# A minibinder interface with pyrimidine dimer DNA glycosylase

The starting design is a 77-residue helical minibinder that lays its first helix across pyrimidine dimer DNA glycosylase, supported by a loop and its fourth helix. All structures and effects on binding described here come from computation, not experiment.

Target sequence: MRIWDIPPEKMCRQHLLGEHRELHALWSIITNNKKAYAHHPETLRWKGKLKALYLRHEALVEEMSKRGYKHHTPLDPALATGVAVQNEFVTTYEEQVRILKERGCDCRV

Starting design: PSDEDIDDAIHIAKIYVKLLESDPEFARLVRLMRRAIRAAERRDSRRVRRERDRVRREADRLGLDDKDDVLEILGQM

The two are predicted to dock like this:
């Protein structure tokens, strides 16, 4: 489970669609207080920052729409509370770029 | 994994099914994921591992993300 800190327009199809699914999972974990993932680094990083996570979702959806990917899975904006900025990282931006380069995907990093 | 861990993994797997189920490109993946979910609900560990492996192979064929904590938790049943 990972929410990238890389601009969505740089993500390949695989990673863009993958992050969208994992964001929905993370959203549900936090809003429903699921225990299995409570200590996951991403859960800890985004807890209290659902506004920021909502904005990341909207950025992913905007890029998906530009590419013609269909989706009809909005998040509830009434639940988009808390801090509107994410400035904590599980791994640095540079490490995330290195990971994507090593995967050999079509990400523009 | 605890019964709560398994139930949480089932919950997340159902979210993935909901996101994919209307797209014909993912019809086989969704069918396999539903098989894995049903096996996990029954706590049939051998079948969960078999269906998880089929889900992982189908996801790879489709070029989807190869990291999925849900499949890892289910595979540890």
């Amino acid at each position: 489970m990972r929410i990238w800190d890389i601009p969505p327009e740089k993500m390949c199809r695989q990673h863009l669609l993958g992050e969208h699914r994992e964001l929905h999972a993370l959203w549900s974990i936090i809003t429903n207080n699921k225990k299995a993932y409570a200590h996951h680094p991403e859960t800890l990083r985004w807890k209290g920052k659902l506004k920021a996570l909502y904005l990341r979702h909207e950025a992913l959806v905007e890029e998906m729409s530009k590419r013609g990917y269909k989706h009809h899975t909005p998040l509830d904006p009434a639940l988009a509370t808390g801090v509107a900025v994410q400035n904590e990282f599980v791994t640095t931006y540079e490490e995330q770029v290195r990971i994507l380069k090593e995967r050999g995907c079509d990400c523009r990093v | 994994p605890s019964d709560e861990d398994i139930d949480d993994a089932i919950h997340i797997a159902k979210i993935y099914v909901k996101l994919l189920e209307s797209d014909p490109e993912f019809a086989r993946l969704v069918r396999l994921m539903r098989r894995a979910i049903r096996a996990a609900e029954r706590r049939d560990s051998r079948r969960v591992r078999r269906e998880r492996d089929r889900v992982r192979r189908e996801a790879d064929r489709l070029g989807l993300d190869d990291k999925d904590d849900v499949l890892e938790i289910l595979g540890q049943m």

Residues belong to the binder unless marked as the target's. Along helix 1, E4, D5 and D8 meet the target's K34–A36 loop, while H11, I12, I15, Y16, L19 and L20 follow the target helix spanning R21 to I29. Loop residue E25 pairs with target R13. On helix 4, D69 hydrogen-bonds to the backbone of target M1, and I73 rests against target Y37.

## Helix 1 and the following loop

Trial 1 combines D8T and L19M, and computed binding goes down. Threonine stays against the target loop but lacks aspartate's hydrogen bonds to the backbone of target K35 and A36. Methionine keeps leucine's partners, target R21, H24 and T73, making position 8 the likelier cause.

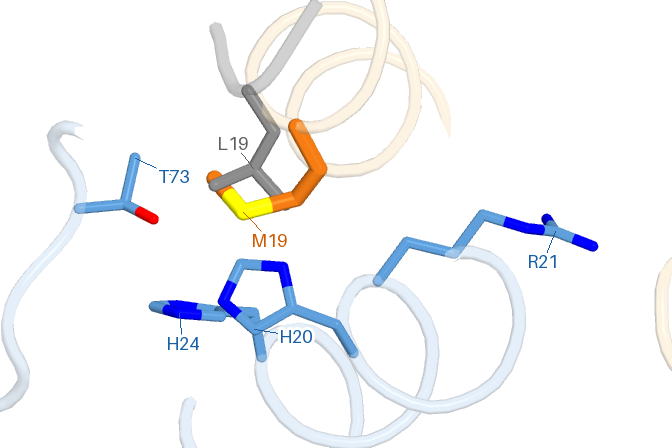
L19M beside target R21, H24 and T73, with the old side chain gray, the new one orange and target residues blue. The close-ups each come from a single predicted structure, whose polar contacts are dashed; the text goes by what most predictions agree on, which may be fewer bonds.

Trial 2, D8Q with L19G, gives a large predicted loss against the starting design. The variant cannot be placed reliably, so its contacts are unknown. Glutamine removes a charge beside the target's lysines, and glycine removes a hydrophobic side chain and may loosen the helix.

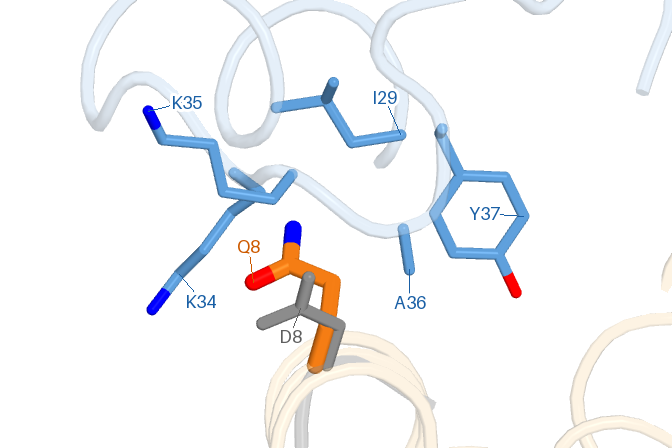
D8Q overlaid on the earlier pose, near target K34, K35 and A36.

In trial 3, D23Q and F26Y alter the loop after helix 1, and computed binding goes up. D23 had no stable partner, whereas Q23 touches target L17 and hydrogen-bonds to the backbone of target K70. Position 26 remains peripheral. Salt bridges also appear from D8 to target K34 and from D66 to target R21, so the benefit may be partly indirect. This variant becomes the current lead.

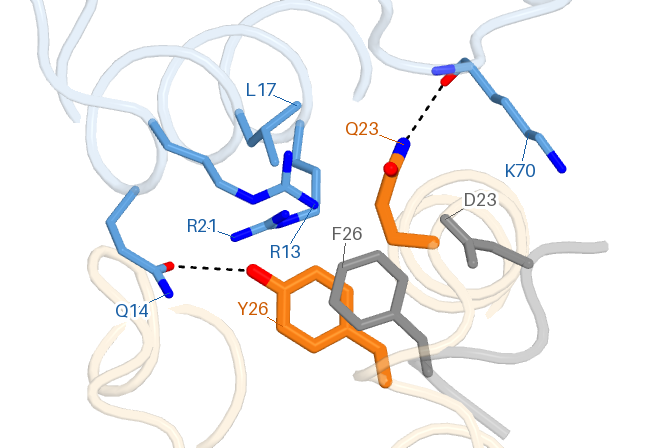
D23Q and F26Y with target R13, Q14, L17, R21 and K70.

## Polar contacts of helices 1 and 4

Trial 4 pairs Y16H with E72W, for a large predicted loss. In the current lead, Y16 lies against target R21 and A25 and hydrogen-bonds to target E22, while E72 bonds to target Y37. No dependable pose emerges, but a smaller ring at 16 and a bulky one at 72 could disturb both patches.

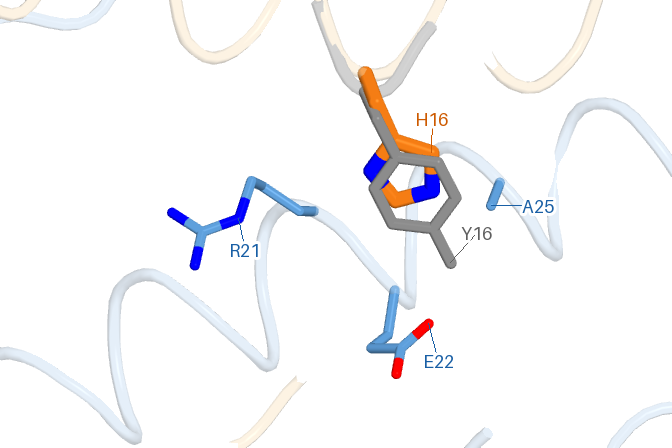
Y16H overlaid on the earlier pose, near target R21, E22 and A25.

With E4T and D69Y in trial 5, computed binding goes down sharply. Position 4 loses only a glancing contact with target K35. Y69 lies against target M1, E22, A25 and Y37 but gives up aspartate's hydrogen bonds to target M1 and Y37, suggesting that added bulk cannot replace them.

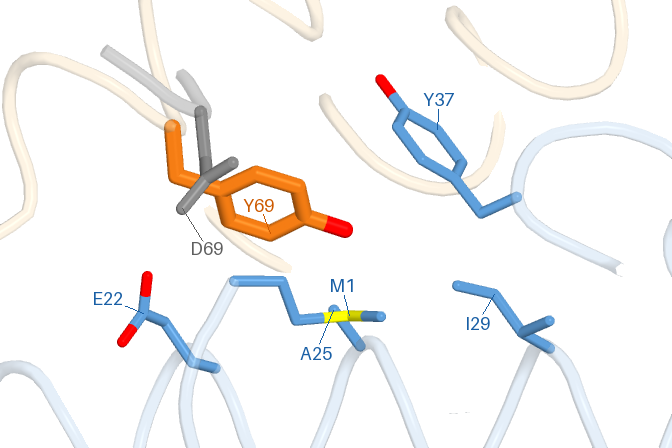
D69Y among target M1, E22, A25 and Y37.

Trial 6 introduces D8M and E25K, and the predicted loss is large. The variant's placement is uncertain, but both substitutions remove acids that formed salt bridges, with target K34 and R13 respectively. Lysine may also repel the arginine.

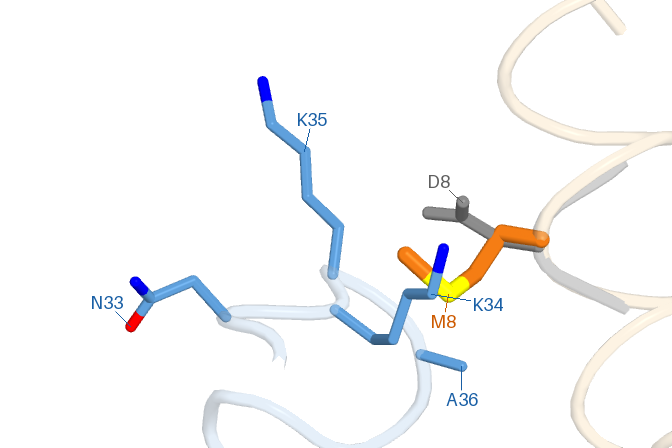
D8M overlaid on the earlier pose, near target K34, K35 and A36.

D8Y and D69Y, in trial 7, send computed binding far down. There is no trustworthy pose to inspect. Both aspartates hydrogen-bonded to the target backbone, at its K35 and M1, an arrangement that long aromatic side chains probably cannot reproduce.

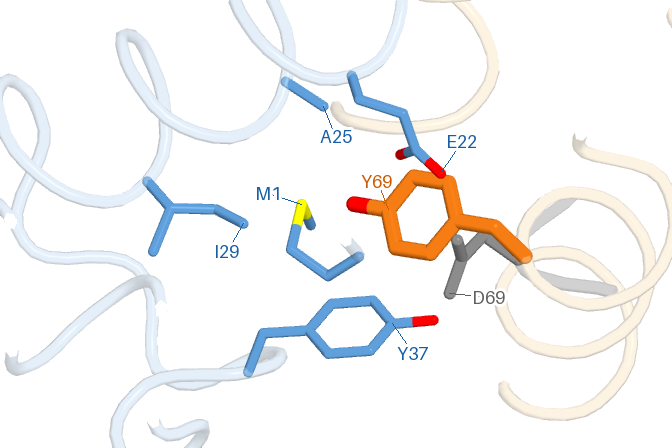
D69Y overlaid on the earlier pose, near target M1, E22 and Y37.

## Helix 4, its preceding loop and the middle of helix 1

Trial 8 brings Y16W and D65I, and a predicted gain. Tryptophan spreads over target R21, E22 and A25, replacing tyrosine's hydrogen bond to target E22 with packing. Isoleucine stays against target Q14 and H15 but forgoes aspartate's hydrogen bond to target H15 and salt bridge to target R103. Greater nonpolar surface may outweigh these losses, and E4 also gains a salt bridge to target K35. Both substitutions join the current lead.

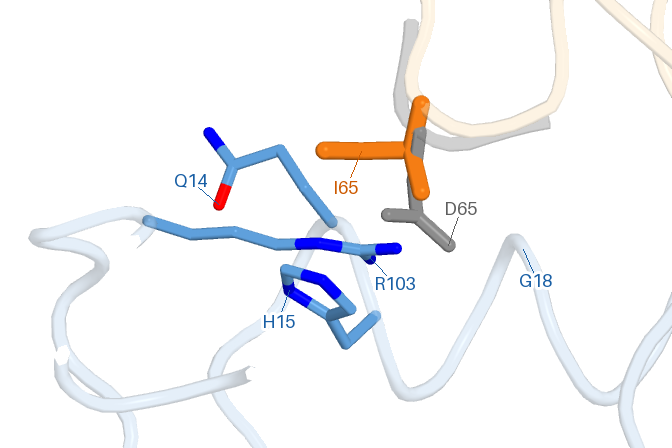
D65I beside target Q14, H15 and R103.

In trial 9, E72D and Q76R modify helix 4, and computed binding goes up. The shorter acid adds a hydrogen bond to its contact with target Y37. Arginine leans on the same ring, whereas glutamine only grazed target A36. Enclosing this tyrosine more fully plausibly explains the gain, and both substitutions are carried forward.

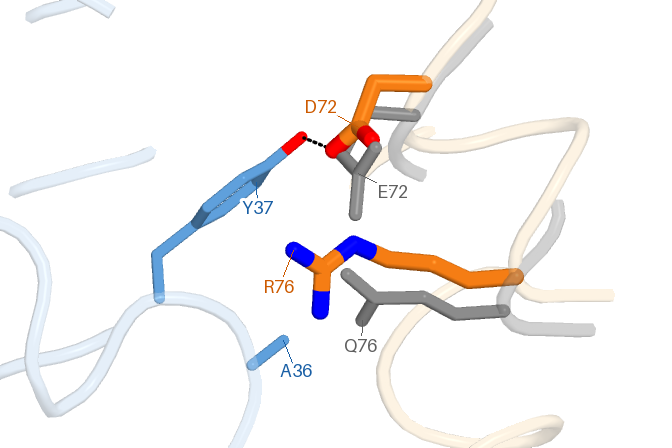
E72D and Q76R beside target A36 and Y37.

Trial 10 combines H11F with the reversal I65D, giving a predicted loss. Phenylalanine still touches target S28 and K34 but cannot make histidine's hydrogen bond to the serine. D65 recovers its bonds to target H15 and R103, yet sits near the negative charge of target E22. Either change could be responsible.

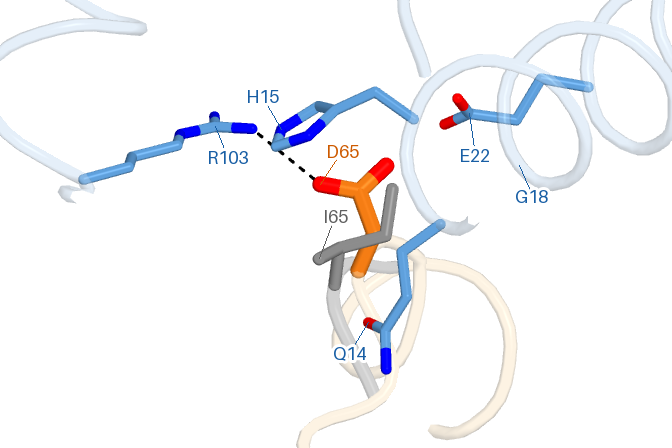
I65D with target Q14, H15, E22 and R103.

## Acidic residues around the interface

For E4M with D69E, trial 11 returns a large predicted loss. Without a reliable pose, the explanation is tentative. Methionine cannot keep the salt bridge to target K35, and glutamate, though still acidic, may be too long for D69's bond to the backbone of target M1.

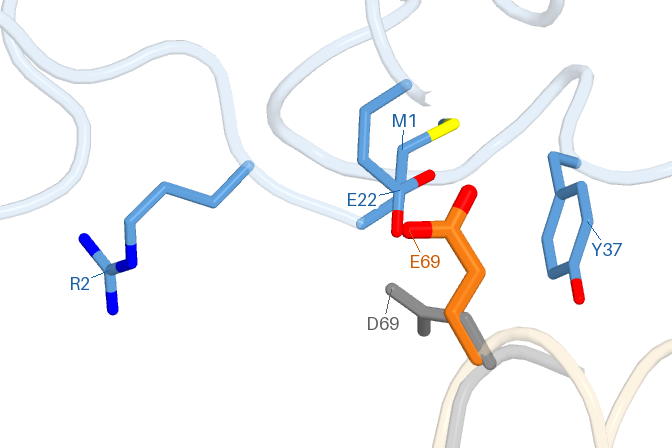
D69E overlaid on the earlier pose, near target M1, R2 and E22.

Trial 12 makes I12V and D66A, and computed binding goes down steeply. Valine retains contact with target I29 and Y37 and adds target A25. Alanine loses the salt bridge to target R21, and the bonds from E4 to target K35 and D69 to target M1 also disappear. D66 may therefore help position the binder, despite lying near the acidic target E22.

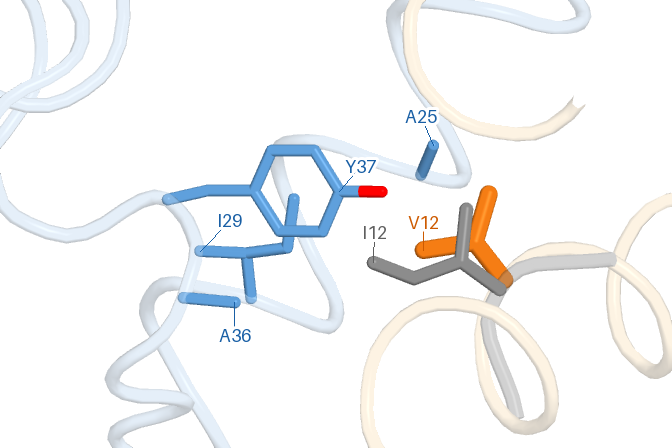
I12V among target A25, I29 and Y37.

E4M and E25Q together produce a large predicted loss in trial 13. M4 no longer engages target K35, and Q25 only brushes target R13. With other contacts unchanged, the missing salt bridges are the probable cause, although their shares cannot be separated.

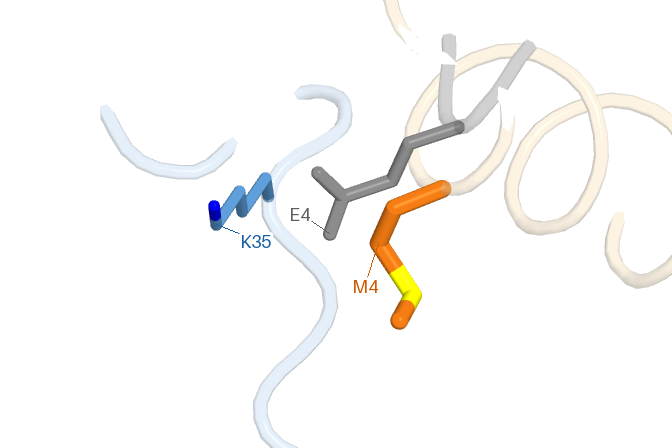
E4M beside target K35.

## The central face of helix 1

In trial 14, H11N accompanies I12V, and computed binding goes far down. Asparagine loses the hydrogen bond to target S28 and scarcely reaches target K34. Valine now only skims target A25 and I29, leaving target Y37. Shortening neighbouring side chains appears to loosen this face.

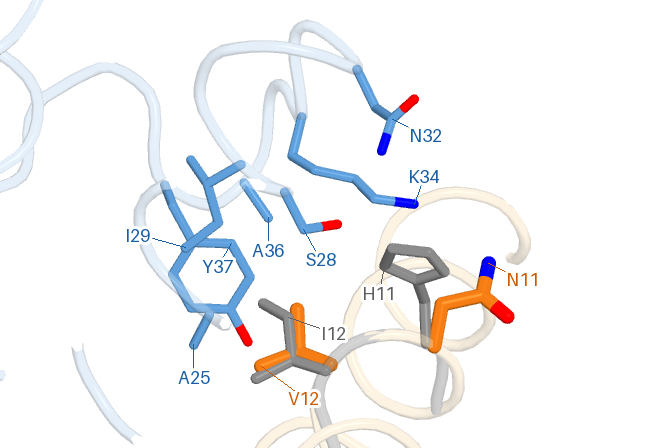
H11N and I12V with target S28, I29, K34 and Y37.

Trial 15, H11Q with W16N, yields a large predicted loss. Glutamine also misses target S28. Asparagine hardly touches target R21, whereas tryptophan in the current lead bonds to that residue's backbone and covers both it and target A25. The salt bridges of E4 and D8 vanish too, suggesting a disturbance along the helix.

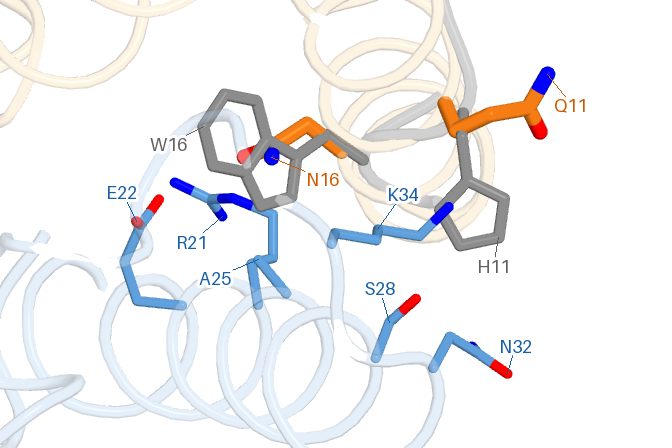
H11Q and W16N with target R21, A25, S28 and K34.

Trial 16 joins I15T to the reversal W16Y, and computed binding goes down markedly. Threonine still meets target H24, and tyrosine still covers target R21 and A25, though without the backbone hydrogen bond. These modest contact changes do not fully explain so large a loss, and reduced hydrophobic surface may contribute.

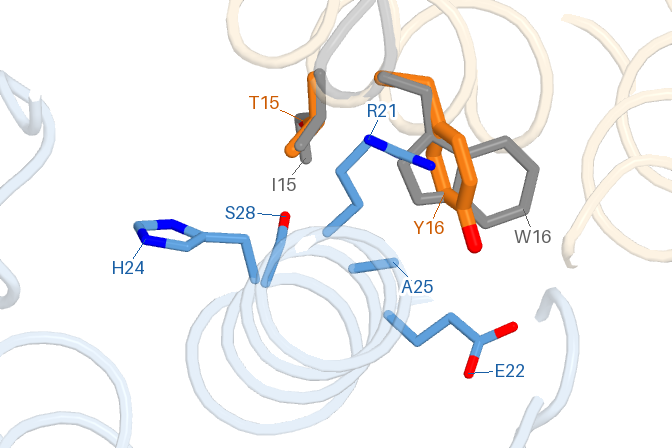
I15T and W16Y with target R21, H24 and A25.

## The whole interface

The best design is that of trial 9, which carries Y16W, D23Q, F26Y, D65I, E72D and Q76R. Its interface is confidently modelled, and its predicted gain over the start is large.

Final design: PSDEDIDDAIHIAKIWVKLLESQPEYARLVRLMRRAIRAAERRDSRRVRRERDRVRREADRLGLIDKDDVLDILGRM

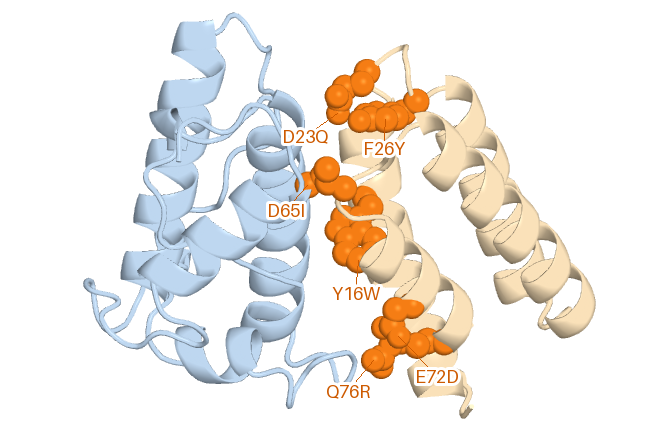
The final complex, with the target pale blue, the binder pale orange and side chains that differ from the start as orange spheres.

Because substitutions came in pairs, preferences at single positions remain inferences. The predictions favor a substantial hydrophobic face against the target helix, built from I12, I15, W16 and L19, with H11 reaching target S28. Around it they favor acids at 4, 8, 25 and 66, facing target K35, K34, R13 and R21 respectively, and specifically aspartate at 8 and 69 for backbone hydrogen bonds. They also favor Q23 with Y26, I65 in combination with W16, and D72 with R76 around target Y37. They disfavor neutralizing or reversing those acids, placing bulky rings at 8, 69 or 72, and shrinking the central side chains of helix 1.